User: The target is Mediator of RNA polymerase II transcription subunit 21, from Entamoeba.

Target sequence: MERQVDIIDQIFANIDYLNDAMCLPLIELTNRLGTASQKEPQLTDDDYKKYAKDIIGISKGLDGLIDILPPSEIDTEKNNDKIKELTERNTIIDAKLKEILKESDECLSHLYSLDNAVKQEVIYSKK

Starting binder: DVAEELIQLAVIIFIFIMNKLAKKSSGNDDNDKLVEILEDLSDDLEDILSSADESSLDDVISRLISSFRRHQRRLDDIIKN

Expert: All structures and binding effects here are computed estimates, untested by experiment.

User: Does the binder mutation I61V weaken its hold on the target?

Expert: No, the predicted hold is about the same. Valine, one carbon shorter, keeps target L26 but loses L29, a contact that appears dispensable. The starting design remains the running best.

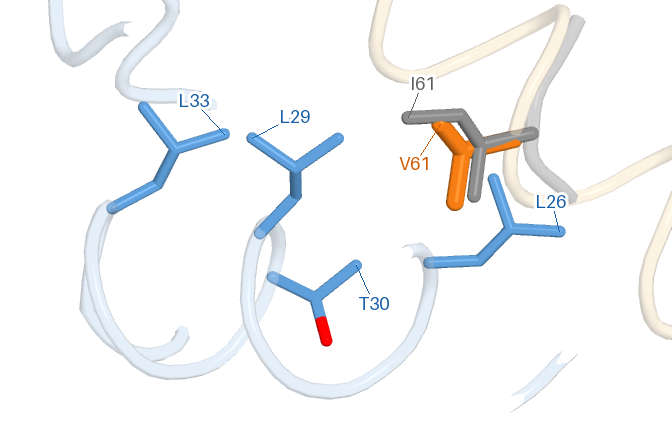
I61V near target L26 and L29, with the old side chain gray, the new one orange and target residues blue. Each close-up shows one of several predicted models, with close polar atoms joined by dashes; a bond that most other predictions lack is treated as absent in the text.

User: Is L21T likely to make the binder stickier?

Expert: No, it is predicted to be far less sticky, with no reliable pose. Leucine packs against target I11 and I66, and the shorter, polar threonine probably fills that greasy site poorly.

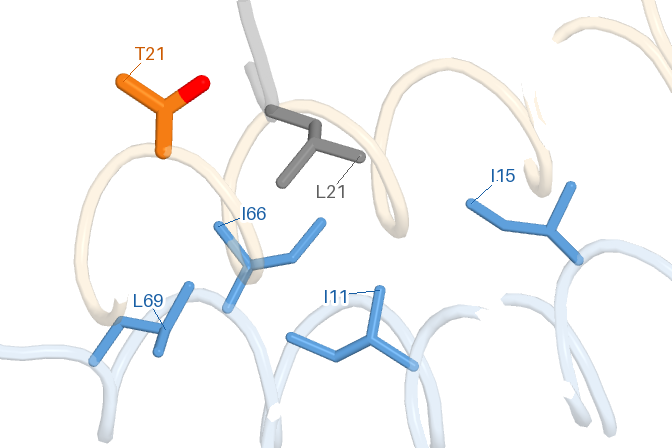
L21T laid onto the earlier pose, near target I11 and I66.

User: How does A10P/F16L/L64G/F68I affect binding strength?

Expert: Predicted strength falls sharply, and placement becomes uncertain. All the original residues touch the target, with binder L64 and F68 sharing target L26. Proline and glycine may also destabilize the first and third helices, but no single cause is isolated.

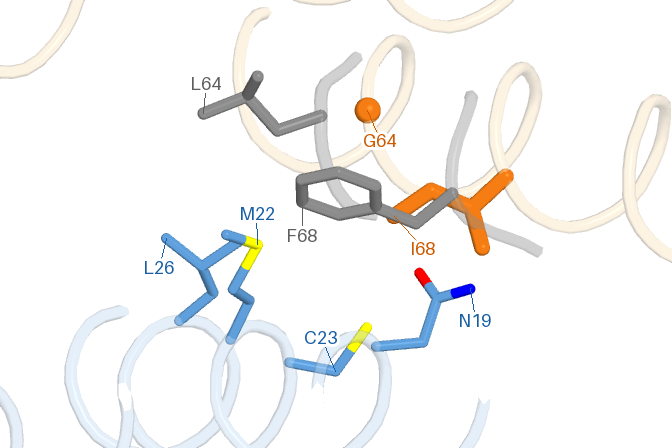
F68I and L64G laid onto the earlier pose, near target M22 and L26.

User: Does I17V/K20R/E39Q/D77S help or hurt?

Expert: It is predicted to hurt, leaving the pose unclear. Binder I17 packs against target L62, K20 pairs with target D63 and D67, and E39 with target K82. Shrinking, reshaping or neutralizing these side chains could each contribute.

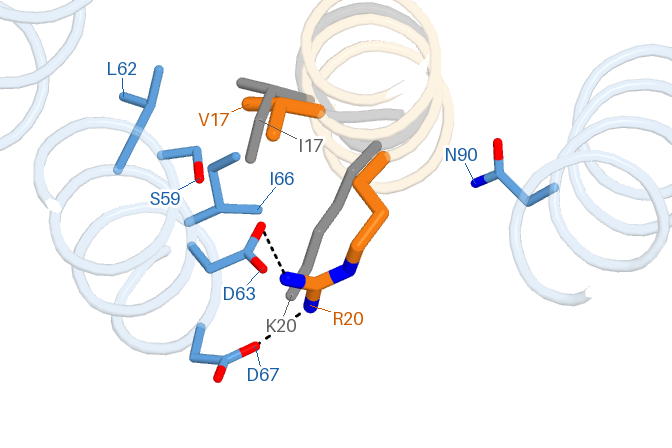
K20R and I17V near target L62, D63 and D67.

User: Is L75W worth synthesizing for tighter binding?

Expert: No, it is predicted to bind worse. Leucine only grazes target F12 and I15, while tryptophan packs against both and hydrogen-bonds to D16. Those gains don't explain the decline, though the bulk may be hard to accommodate.

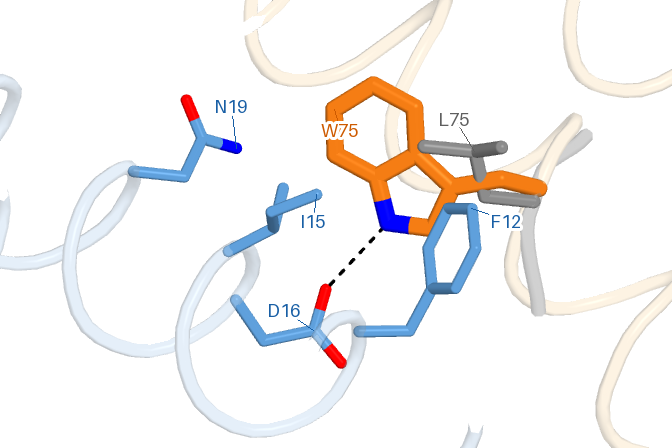
L75W near target F12, I15 and D16.

User: Does F68H loosen the hold?

Expert: Yes, greatly in the prediction, and no dependable pose emerges. Phenylalanine lies against target N19, M22, C23 and L26. This mostly nonpolar patch probably suits it better than the smaller, polar histidine.

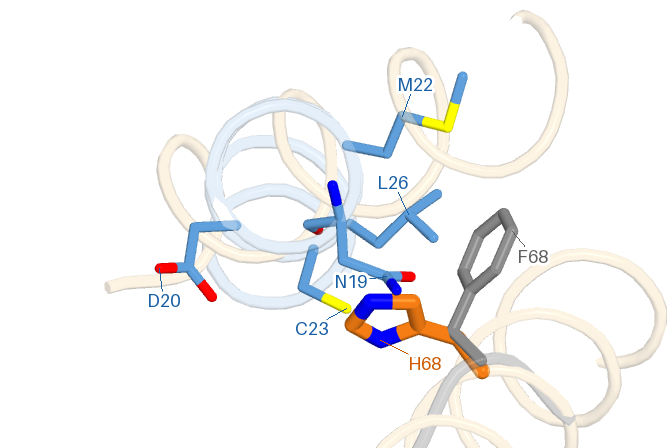
F68H laid onto the earlier pose, near target M22, C23 and L26.

User: Should V2K/A3L/I65L/D76R make it stickier?

Expert: Yes, it is predicted to be stickier and becomes the running best. Binder K2 keeps target Y48 and adds a salt bridge to D45. R76 replaces an aspartate close to target D16 and pairs with target D9. As the pose shifts, position 3 moves from target L29 to P25, and position 65 from L26 to N19, M22 and C23. Better charge matching plausibly helps, but the credit is shared.

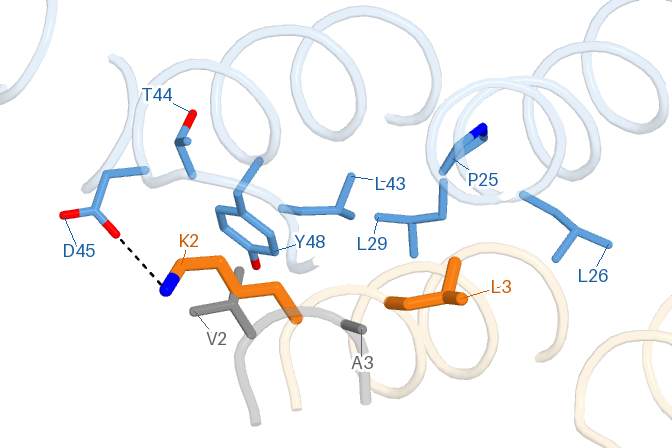
V2K and A3L near target P25, D45 and Y48.

User: What does E5D/K24R/S25A/E39K do to binding strength?

Expert: Predicted strength hardly changes, so these mutations are left behind. Binder D5 gains a hydrogen bond to target H110, and R24 extends lysine's contacts around target I66 to L69. Position 39 loses its salt bridge to target R89, so gains and losses may cancel.

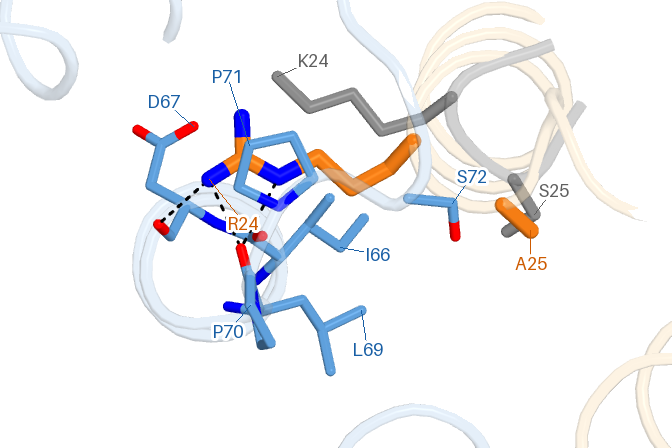
K24R and S25A near target I66, L69 and S72.

User: Does M18K help or hurt?

Expert: It is predicted to help, giving a new running best. Neither residue steadily touches the target, so the effect may be indirect. The pose shifts, bringing binder L3 against target L43, E5 against Y48 and L6 against M22, while other contacts disappear.

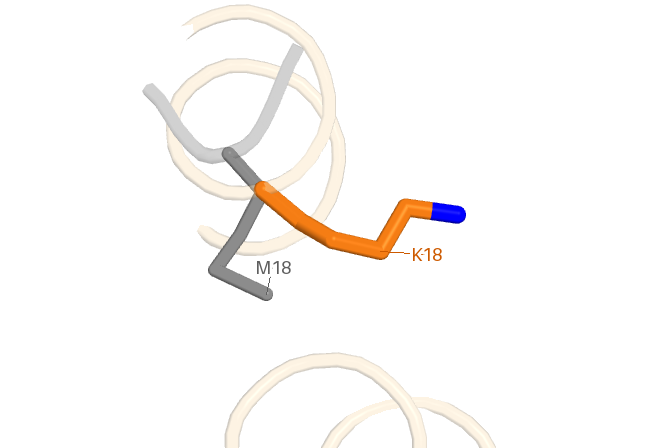
M18K, with no target residue close enough to draw.

User: Is D30K/L57Q/H71F/L75A worth making?

Expert: Yes, predicted binding improves, and it becomes the running best. Binder F71 packs against target I15 and N19, where histidine had no steady contact. Q57 trades packing around target L33 for a hydrogen bond to the P41 backbone. K30 and A75 both keep target F12. The smaller alanine may make room for F71, but no mutation is tested alone.

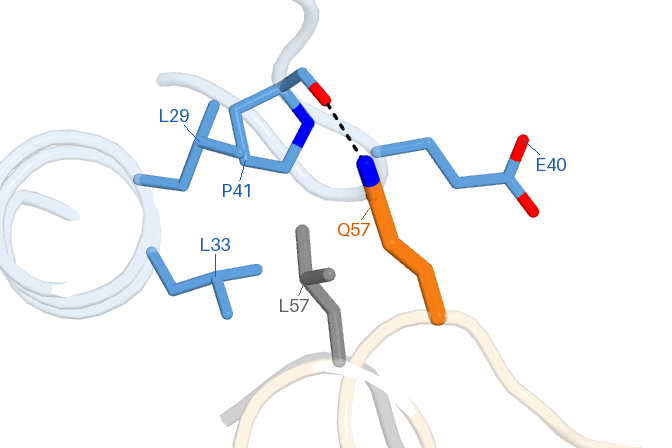
L57Q near target L33, E40 and P41.

User: Does I7E/L9R/N31D/R76S reduce the hold?

Expert: Yes, the predicted hold is far weaker, with no convincing pose. Binder L9 sits among target A52, I55, I56 and I100, where burying a charge would probably be costly. Serine also cannot maintain R76's salt bridge, now with target D16.

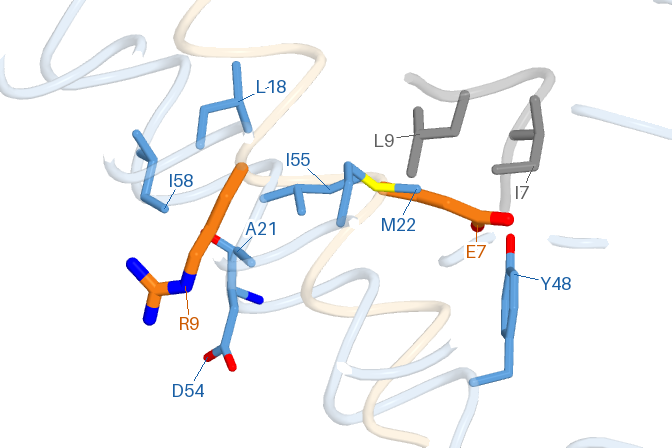
L9R and I7E laid onto the earlier pose, near target M22 and I55.

User: Is K2I/L9Y/I12V/K18V likely to be stickier?

Expert: No, much less sticky by prediction. Binder Y9 leaves leucine's site for target C107 and L111, perhaps because its ring is too large. I2 loses the salt bridge to target D45, and V12 only brushes target L97, although V18 gains target L86.

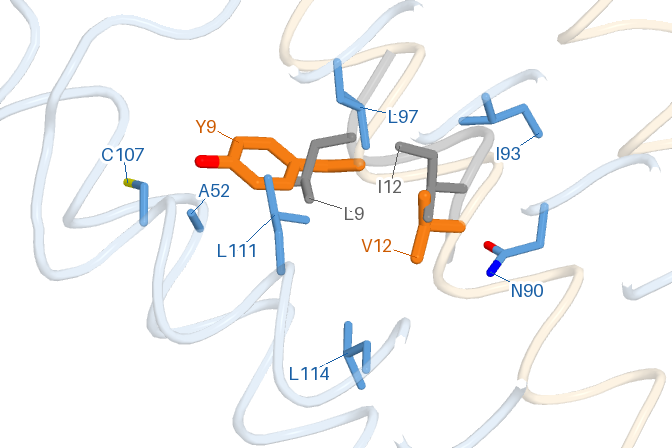
L9Y and I12V near target L97, C107 and L111.

User: What is the impact of L9N/K18R/K20D/S25P?

Expert: Predicted binding strength drops steeply. Polar N9 gives up leucine's packing and merely skims target Y48. Binder D20 loses the salt bridges to target D63 and D67 and puts a negative charge beside D63. Either could be costly.

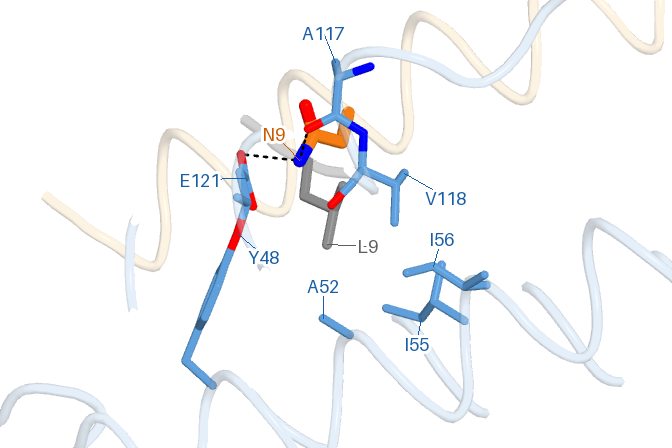
L9N near target Y48, A52 and I55.

User: Does E5L/L9P/F16H/K18R help or hurt?

Expert: It is predicted to hurt badly. Binder P9 makes no lasting contact and may kink the first helix. H16 hydrogen-bonds to target D63 but loses phenylalanine's packing on D94 and L97, while R18 approaches the like-charged target K82.

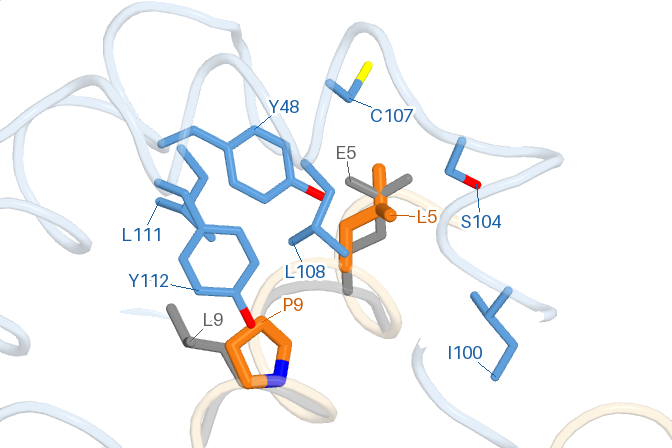
L9P and E5L near target Y48, I100 and C107.

User: Is R76Q worth synthesizing?

Expert: Probably not, as predicted binding is about level, and arginine stays. Glutamine loses the salt bridge to target D16, so that pairing appears optional. If D76R helped earlier, removing the negative charge may have been what mattered.

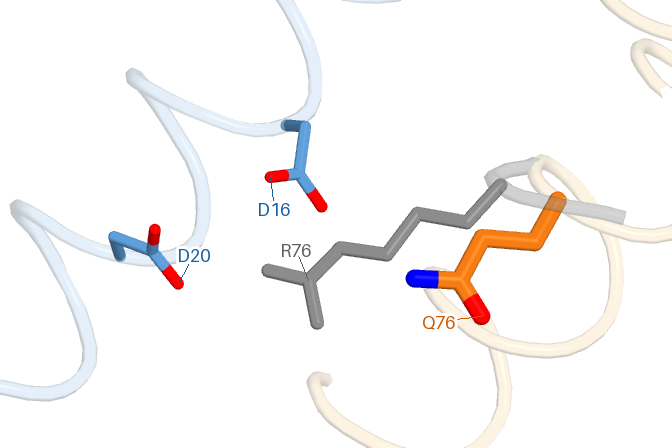
R76Q near target D16 and D20.

User: Does I13H/I17M/N31M/R69F weaken the hold?

Expert: Yes, the predicted hold is reduced. Binder M17 adds target I15 and I66, M31 packs on target I8 and F12, and F69 reaches target C23. However, H13 trades target I55 for L97 and a hydrogen bond to S59, and binder L9 also loses I55. That lost packing may outweigh the gains.

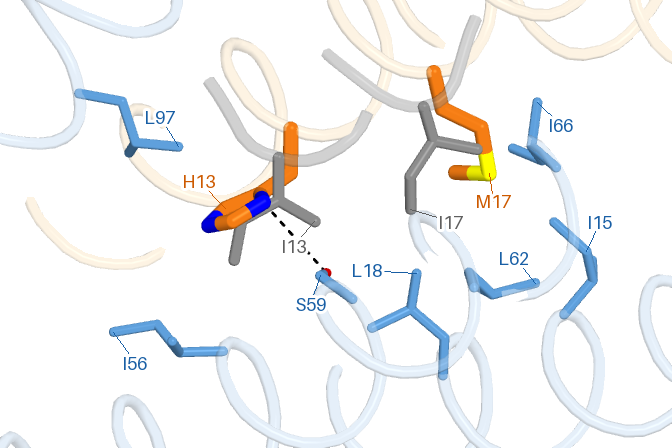
I13H and I17M near target S59, L62 and L97.

User: Would L3N/E4L/L21M/R76Q be stickier?

Expert: No, it is predicted to be far less sticky, and its pose is unresolved. R76Q alone changes little, and binder E4 has no steady contact. Suspicion therefore falls on replacing L3, which rests against target L26, L29 and L43, or L21, against target I66.

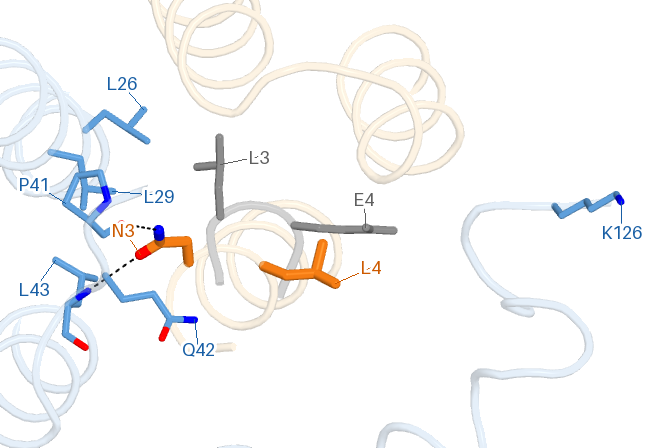
L3N and E4L near target L26, L29 and L43.

User: How does R69Y affect binding strength?

Expert: Predicted strength is essentially unchanged, so it is not kept. Arginine grazes target I27, whereas tyrosine packs on C23. Binder I12 and F16 meanwhile lose target L97, possibly offsetting the gain.

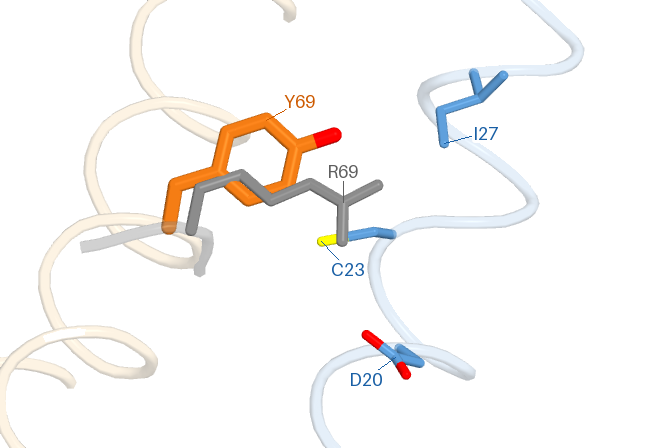
R69Y near target C23 and I27.

User: Which design is best overall?

Expert: The one carrying V2K/A3L/M18K/D30K/L57Q/I65L/H71F/L75A/D76R. It has a confidently modeled interface and is predicted to bind far better than the start.

Final binder: DKLEELIQLAVIIFIFIKNKLAKKSSGNDKNDKLVEILEDLSDDLEDILSSADESSQDDVISRLLSSFRRFQRRARDIIKN

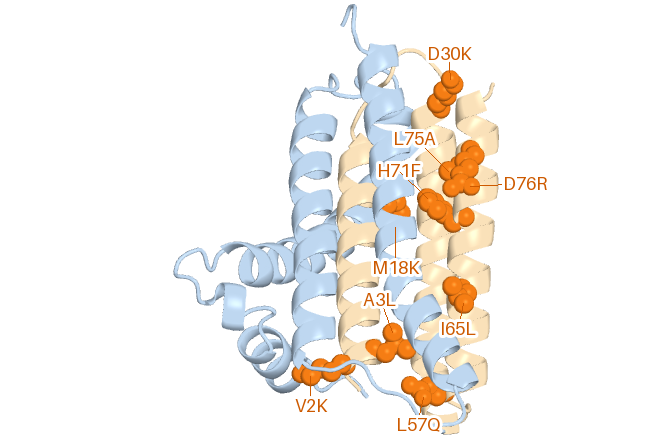
The final complex, with the target pale blue, the binder pale orange and side chains that differ from the start as orange spheres.

User: What does this target want from a binder?

Expert: The predictions favor nonpolar faces on the binder's first and third helices. Single mutants argue most clearly for leucine at 21, against target I66, and phenylalanine at 68, against target M22, C23 and L26. Combined mutants suggest keeping binder L9 against target A52, I55, I56 and I100, supported by nonpolar L3, I13 and F16. Binder F71 with a small A75 appears to suit the surface around target F12 and I15.

Charges are favored where they complement the target's acids: binder K2 by target D45, and K20 by target D63 and D67. Position 76 accepts arginine or glutamine, and positions 61 and 69 allow some variation. Lysine beats methionine at 18 without a steady contact of its own.

The predictions disfavor polar replacements at 21 and 68 and tryptophan at 75. Less directly, they warn against replacing L9, putting proline or glycine inside helices, and placing acids beside the target's aspartates. Added contacts alone do not guarantee better predicted binding.